The starting design is an antibody Fv modelled against a DUF6898 domain-containing protein from Caenispirillum. Its heavy CDR-H2 and light CDR-L3 meet the target's strands, while CDR-H3 and CDR-L1 reach a helix. Every effect described rests on a calculation from a predicted structure, so neither structures nor outcomes are measured.

Target: MAARQPGDVLFEITYQGNVARCSAIDVATNTEVSIVAPATYSRFTLQQNALRKLNRALEAKGQGGR

Starting design: VH: QVQLQESGPGLVKPSETLSLTCTVSGGSISSTRQYWGWIRQPPGKGLEWIGSILFRRRTYYNPSLKSRVTISVDTSKNQFSLKMNSMTAADTAVYYCARGDLTILYYGLSSDPSVFDYWGQGTLVTVSS VL: QSALTQPPSVSGAPGQRVAISCTGSSADLRREDYIHWYQQLPRTAPKLLIYGNNKRPSGVPDRFSGSQSGTSASLVITGLQPEDEADYFCQSRDLTKNAWVFGTGTKVTVL

Predicted structure:
Amino acid sequence: MAARQPGDVLFEITYQGNVARCSAIDVATNTEVSIVAPATYSRFTLQQNALRKLNRALEAKGQGGR
Amino acid sequence: QVQLQESGPGLVKPSETLSLTCTVSGGSISSTRQYWGWIRQPPGKGLEWIGSILFRRRTYYNPSLKSRVTISVDTSKNQFSLKMNSMTAADTAVYYCARGDLTILYYGLSSDPSVFDYWGQGTLVTVSS
Amino acid sequence: QSALTQPPSVSGAPGQRVAISCTGSSADLRREDYIHWYQQLPRTAPKLLIYGNNKRPSGVPDRFSGSQSGTSASLVITGLQPEDEADYFCQSRDLTKNAWVFGTGTKVTVL
């Protein structure tokens, strides 16, 4: 299996008050997930949390059949 | 090397619609790693972002312009376009197209669209009767 | 109002150091927001000068440097050259409005 490259995942971080929303989009499949977390979380933590959720969503699609 | 070229009318009458096209050479408008923007600059003034498109993902518009702006892509011509309705004299400006690349600013495997690394030369659009 | 504020002008003699500030209003330039800088030579298109606060694209001299602290960012030009006379714009994302925001612009004059 090919490893992911930079740019394979698009992130979108937005803030409202003390809350951050981070979306992660798998560019190849157009699969999108979002997480909500405290606005005090670092960009790295927001993105890693969203990426873990994205990976679970992609695994479920592969396991759920096509 | 990627090059961007704006084309369209230099003169638009008040209340009419501006249509501009940006032709991309040395790269592909269909790239999933890149995003494309329109920015304008009134003579002697600063830069104003109009909108950005991440092909097949997202289109973003400046909230102050959103009601009258549409950005679209024509993959067969390797172009993206700006349509802006209801032009007034305040819309007289140099209009630039620009490219960003999700891989130029990333953290690990992930990227945020933010920077524009290549710009067209710009085209002056004058709104006058 | 989602503008990044810059001084309208700065000046310096050849060989000197000039600094340009870029300050966010309200929610702009929070914590981990990246700032980019563009140079616009007279009658030309903007050109990327600094990205990600402090990174230089290939071909940009190391006399240009950037930094970010709190709600403020700075572009520094050391060893000022006559060809550095231009307009300079900072730029970021407004993550509340999900928009691209340019600074007000700074004219650098070389004396």
């Amino acid at each position: 299996m090919a490893a992911r490259q930079p740019g394979d995942v698009l992130f979108e971080i937005t803030y409202q008050g003390n809350v951050a929303r981070c979306s992660a989009i798998d560019v190849a499949t157009n699969t999108e997930v979002s997480i909500v977390a405290p606005a005090t979380y670092s960009r790295f933590t927001l993105q890693q949390n969203a990426l873990r959720k994205l990976n679970r969503a992609l695994e479920a699609k592969g396991q759920g059949g096509r | 090397q990627v090059q961007l070229q704006e084309s369209g009318p230099g003169l638009v009458k008040p209340s009419e619609t501006l249509s501009l096209t940006c032709t991309v050479s040395g790269g592909s408008i269909s790239s999933t790693r890149q995003y494309w923007g329109w920015i304008r600059q009134p003579p002697g003034k600063g830069l104003e972002w109009i909108g950005s498109i991440l092909f097949r993902r997202r289109t973003y518009y400046n909230p102050s312009l959103k009601s009258r702006v549409t950005i679209s892509v024509d993959t067969s011509k390797n172009q993206f376009s700006l349509k802006m309705n209801s032009m007034t004299a305040a819309d007289t400006a140099v209009y630039y197209c620009a490219r960003g690349d999700l891989t130029i600013l990333y953290y690990g495997l992930s990227s945020d669209p933010s920077v524009f690394d290549y710009w067209g030369q710009g085209t002056l659009v004058t709104v006058s009767s | 109002q989602s503008a990044l504020t810059q001084p309208p002008s700065v000046s310096g003699a050849p060989g000197q150091r000039v600094a340009i500030s870029c300050t966010g209003s309200s929610a702009d330039l929070r914590r981990e927001d990246y700032i980019h800088w563009y140079q616009q030579l007279p009658r030309t298109a903007p050109k990327l000068l600094i990205y990600g606060n402090n990174k230089r694209p290939s071909g940009v001299p190391d006399r240009f440097s950037g930094s970010q602290s709190g709600t403020s960012a700075s572009l520094v030009i050391t060893g000022l050259q006559p060809e550095d006379e231009a307009d300079y714009f900072c730029q970021s994302r407004d993550l509340t409005k999900n928009a691209w925001v340019f600074g007000t612009g700074t004219k650098v004059t070389v004396l």

Numbering is sequential along each chain. Antibody residues are marked heavy or light, and unmarked residues belong to the target. Initially, heavy R58, heavy Y60 and light N98 converge on the strand residue E12, while heavy D112 and light E32 engage R43 in the helix.

Trial 1 combines heavy D112N, at a CDR-H3 salt bridge to R43, with light E32G, where the glutamate lies against S42 and R43 and hydrogen-bonds to the latter. The pair is predicted to strengthen binding and becomes the working design. Heavy N112 hydrogen-bonds to the I13 backbone, and light G32 keeps a backbone bond to R43. Acids may be dispensable at these two positions, though neither mutation is tested alone.

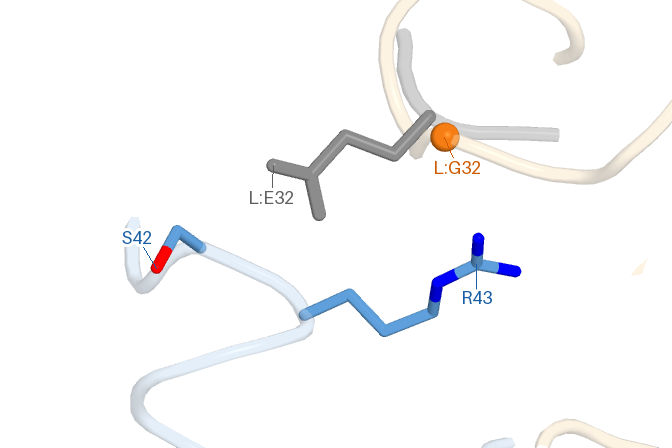
Light E32G beside S42 and R43, with the old side chain gray, the new one orange and target residues blue. Throughout, dashed lines are the polar contacts of just the one model drawn; some don't hold up in repeat predictions, and the text doesn't count them.

Trial 2 makes heavy R56L, heavy S111L and light T96V. The CDR-H2 arginine has no lasting contact, the serine grazes L10, F11 and R43, and the threonine grazes Y15. The calculation favors this set, and it is carried forward. Heavy L111 now rests against R43, and heavy N112 gains a hydrogen bond to E12. Leucine covering the arginine's aliphatic stem is a plausible contribution.

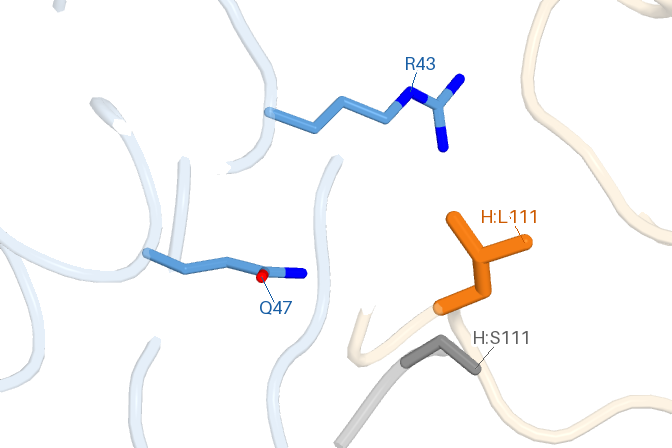
Heavy S111L with R43 and Q47.

Trial 3 pairs heavy L56E, at a position without lasting contact, with heavy G108F, where glycine skims Q47. The variant scores far below the working design. The phenylalanine reaches R4, but heavy N112 and light R93 lose their bonds to E12. A bulky ring replacing a flexible glycine may distort CDR-H3.

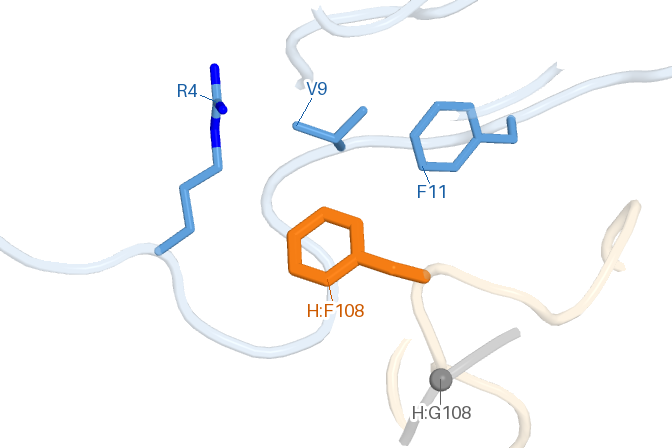
Heavy G108F with R4, V9 and F11, the old binder laid onto the new pose.

In trial 4, heavy P113V replaces a proline touching L10, and light R93F replaces a CDR-L3 arginine salt-bridged to E12. Predicted binding weakens sharply. Neither new residue holds a contact, and the pose shifts. Phenylalanine cannot pair with a carboxylate, which may explain part of the loss.

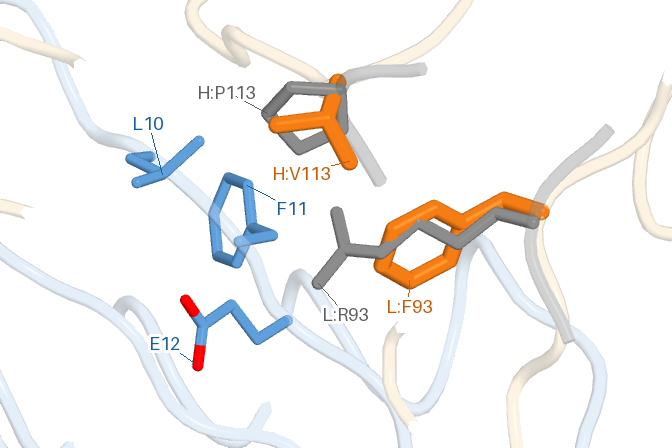
Heavy P113V and light R93F with L10, F11 and E12.

Trial 5 makes heavy R33E, N112R and P113A. The CDR-H1 arginine bonds to D8 and the P6 backbone, the asparagine to E12 and the I13 backbone, and the proline touches L10. The calculation strongly disfavors the combination and yields no reliable pose. Like charges near D8 and R43 are possible causes.

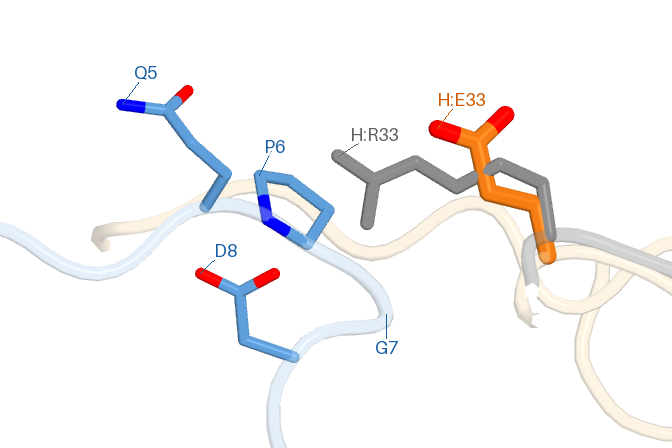
Heavy R33E, laid onto the earlier pose, with Q5, P6, G7 and D8.

Trial 6 changes two leucines: heavy L54D, which lies against L10, and heavy L102F, which only brushes it. This variant scores below the working design. Heavy F102 does settle against L10, but heavy D54 loses that contact. A carboxylate is probably a poor neighbor for this nonpolar strand residue.

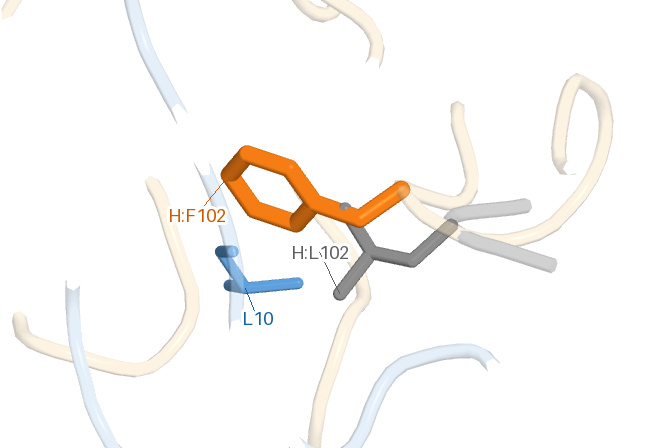
Heavy L102F with L10.

Trial 7 joins heavy L56I, at a position free of steady contact, to heavy Y60S, where the tyrosine covers and hydrogen-bonds to E12. Binding is predicted to weaken. Neither replacement holds the target, the pose moves, and heavy N112 also releases E12. Serine seems too short to do the tyrosine's job.

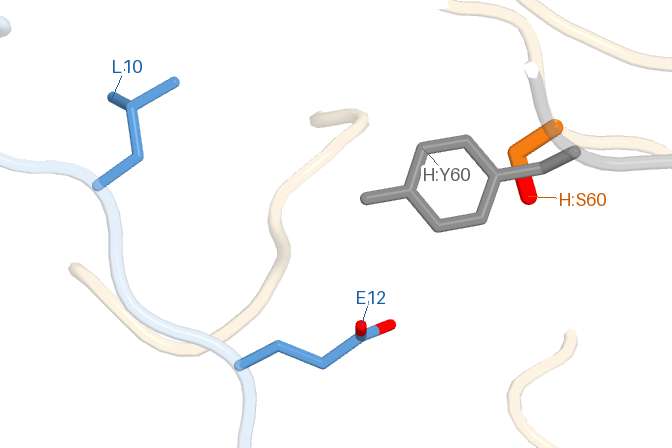
Heavy Y60S with L10 and E12.

Trial 8 introduces heavy G108Y, heavy L111Y and light L95K. The old residues respectively skim Q47, lean on R43, and meet Y15 through both packing and backbone hydrogen bonding. The result is heavily disfavored, with no dependable pose to inspect. An aromatic at heavy 108 again accompanies a loss, but crowding there remains a guess.

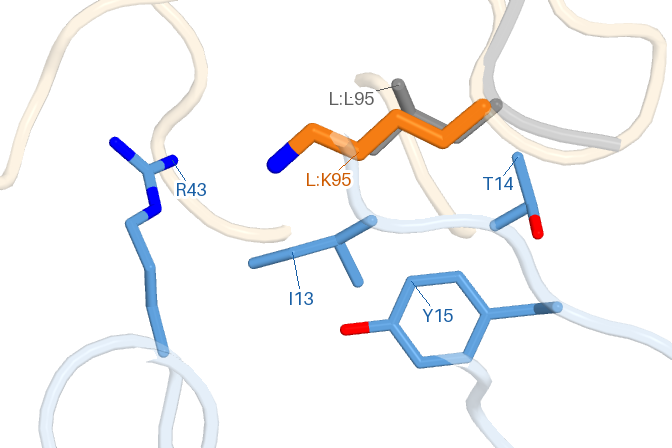
Light L95K with I13, T14, Y15 and R43.

Trial 9 tests heavy T32S, heavy L56T and light D33N. The threonine contacts V27, the leucine has no steady partner, and the aspartate grazes R43. Together they score far below the working design. Heavy S32 leaves V27, heavy T56 just reaches it, and in a shifted pose heavy N112 loses E12 and I13. The local changes do not readily explain so large a drop.

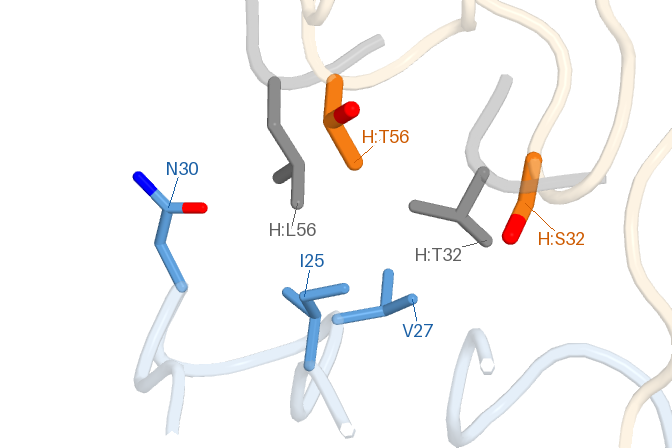
Heavy L56T and T32S with I25, V27 and N30.

Trial 10 combines heavy R58S with light D33Q. The arginine lies along I25 and salt-bridges the target's E32, while the aspartate sits lightly against R43. Much weaker binding is predicted, and the pose is uncertain. Serine offers neither arginine's reach nor its charge, although the lost acid could also matter.

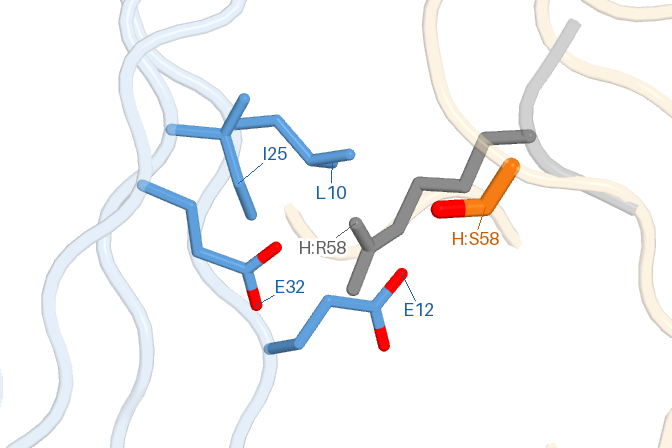
Heavy R58S, laid onto the earlier pose, with L10, E12, I25 and E32.

Trial 11 makes heavy Y60L, heavy N112R and light D28I. Both heavy residues hydrogen-bond to E12, the asparagine also to I13, while the CDR-L1 aspartate has no steady contact. The calculation disfavors the set. Heavy L60 hardly reaches E12, and heavy R112 sits close to R43. Lost hydrogen bonds and charge repulsion probably both contribute.

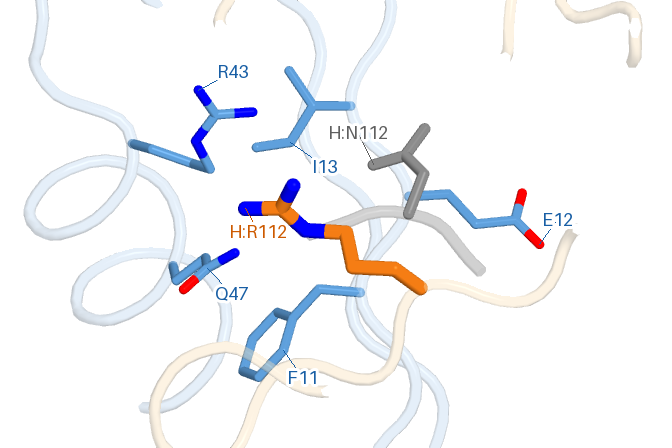
Heavy N112R with F11, E12, I13, R43 and Q47.

Trial 12 brings heavy R33L, heavy L56Y and light L95I. The arginine holds P6 and D8, heavy L56 has no steady partner, and light L95 pairs with Y15. The variant falls far below the working design in the calculation. Without a trustworthy pose, the cause is open, though a β-branched isoleucine might disturb the backbone pairing.

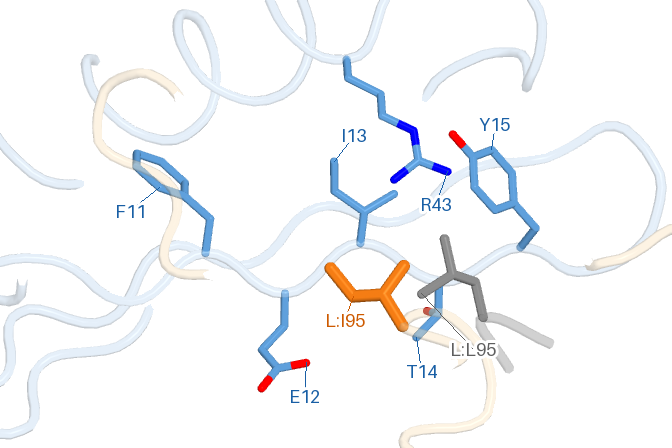
Light L95I, laid onto the earlier pose, with F11 through Y15 and R43.

Trial 13 makes heavy L105V, at a position without lasting contact, and heavy P113D, where proline touches L10. These mutations are predicted to strengthen binding and enter the working design. Heavy D113 salt-bridges R43, and the pose shifts so that heavy L109 pairs with the F11 backbone, while heavy R33 releases D8. Valine and alanine at heavy 113 came in disfavored variants, so the charge may matter more than the removal of proline.

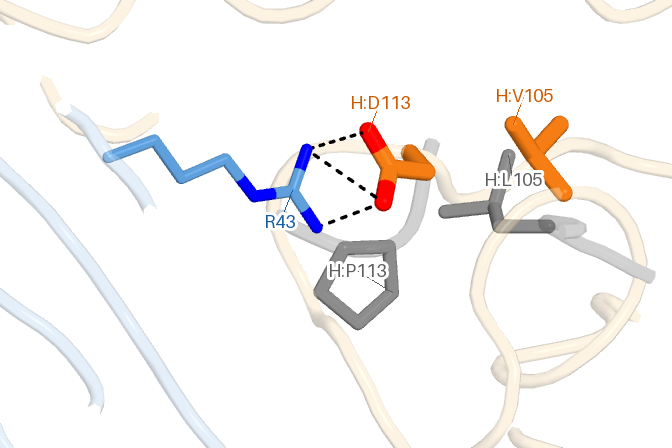
Heavy P113D and L105V with R43, the old binder laid onto the new pose.

Trial 14 tries heavy T32S, heavy Y107G and light K97L, replacing a contact with V27, a glancing one with P6, and a residue with no steady partner. Predicted binding is essentially unchanged, and the working design stays. The serine and glycine only graze V27 and P6, suggesting that the old side chains contribute little in this pose.

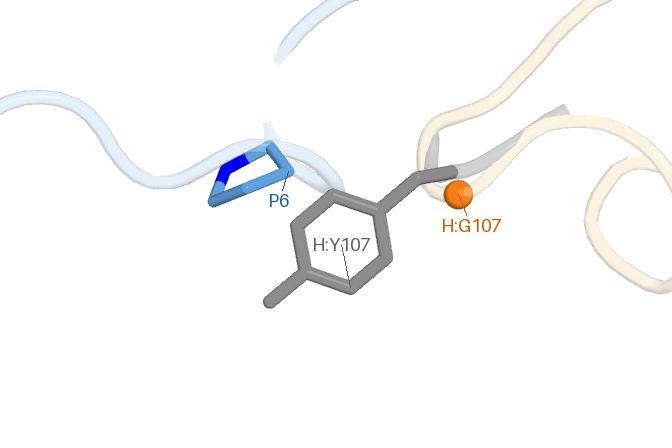
Heavy Y107G with P6.

Trial 15 pairs heavy L102F, at a contact with L10, with heavy T103L, which has no steady contact. It scores above the working design and is adopted. Heavy F102 stays against L10, heavy L103 remains free, and contacts appear from heavy F55 to I25, heavy R58 to N30 and heavy I104 to P6. The ring may cover L10 better. Its different fate in trial 6 could reflect heavy L54D or the earlier pose.

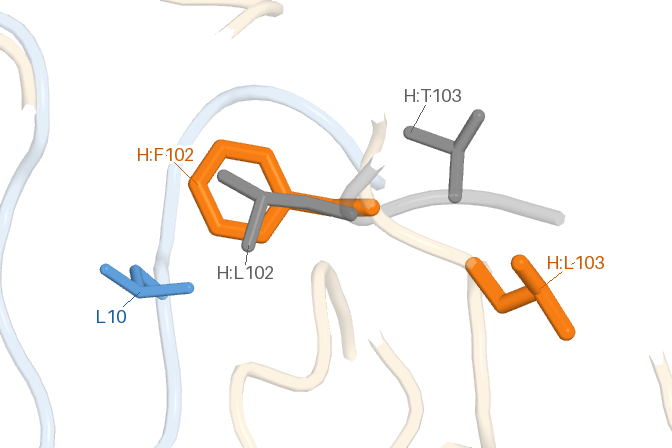
Heavy L102F and T103L with L10.

Trial 16 makes heavy L111S and N112D. By now the leucine pairs with the F11 backbone and lies against E12, while the asparagine touches I13 and bonds to its backbone. This double reversion is strongly disfavored. Heavy D112 keeps the I13 bond and salt-bridges R43, but heavy S111 only skims L10 and F11. A new salt bridge apparently cannot make up for looser strand pairing.

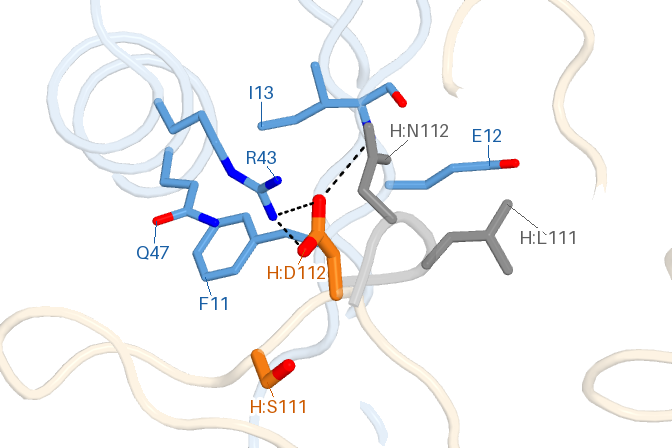
Heavy N112D and L111S with F11, E12, I13, R43 and Q47, the old binder laid onto the new pose.

The best design is that of trial 15, with a confidently modelled interface and much stronger predicted binding than the start. It carries heavy R56L, L102F, T103L, L105V, S111L, D112N and P113D, plus light E32G and T96V.

Final design: VH: QVQLQESGPGLVKPSETLSLTCTVSGGSISSTRQYWGWIRQPPGKGLEWIGSILFLRRTYYNPSLKSRVTISVDTSKNQFSLKMNSMTAADTAVYYCARGDFLIVYYGLSLNDSVFDYWGQGTLVTVSS VL: QSALTQPPSVSGAPGQRVAISCTGSSADLRRGDYIHWYQQLPRTAPKLLIYGNNKRPSGVPDRFSGSQSGTSASLVITGLQPEDEADYFCQSRDLVKNAWVFGTGTKVTVL

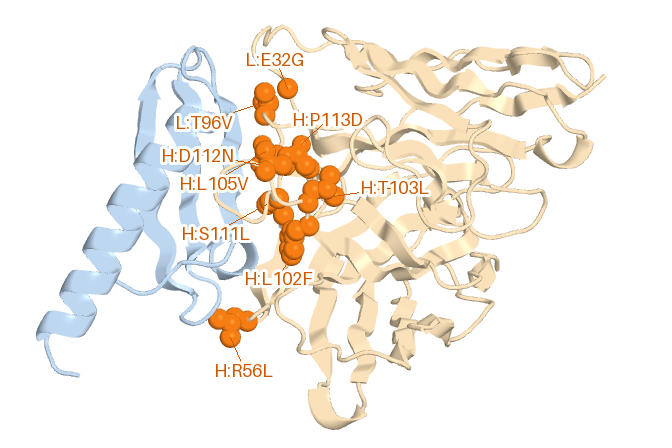
The final complex, target pale blue and binder pale orange, with side chains that differ from the start as orange spheres.

For this target, the predictions favor a binder that follows the strand from V9 to Y15, with backbone hydrogen bonds from the leucines at heavy 109, heavy 111 and light 95, and an asparagine at heavy 112 reaching I13. L10, I25 and V27 suit nonpolar cover, supplied by heavy F55 and F102. E12 suits hydrogen-bond donors such as heavy Y60 and light N98, and the target's E32 suits the long, positive heavy R58. On the helix, R43 takes acids at heavy 113 and light 33, while heavy Y106 and Y107 lie along F44 and Q47, although the latter was dispensable in an earlier design.

The calculations argue against aromatics at heavy 108, arginine at heavy 112, an acid at heavy 54, and shortening heavy R58, Y60 or L111. Because mutations always came in groups, each of these preferences remains an inference.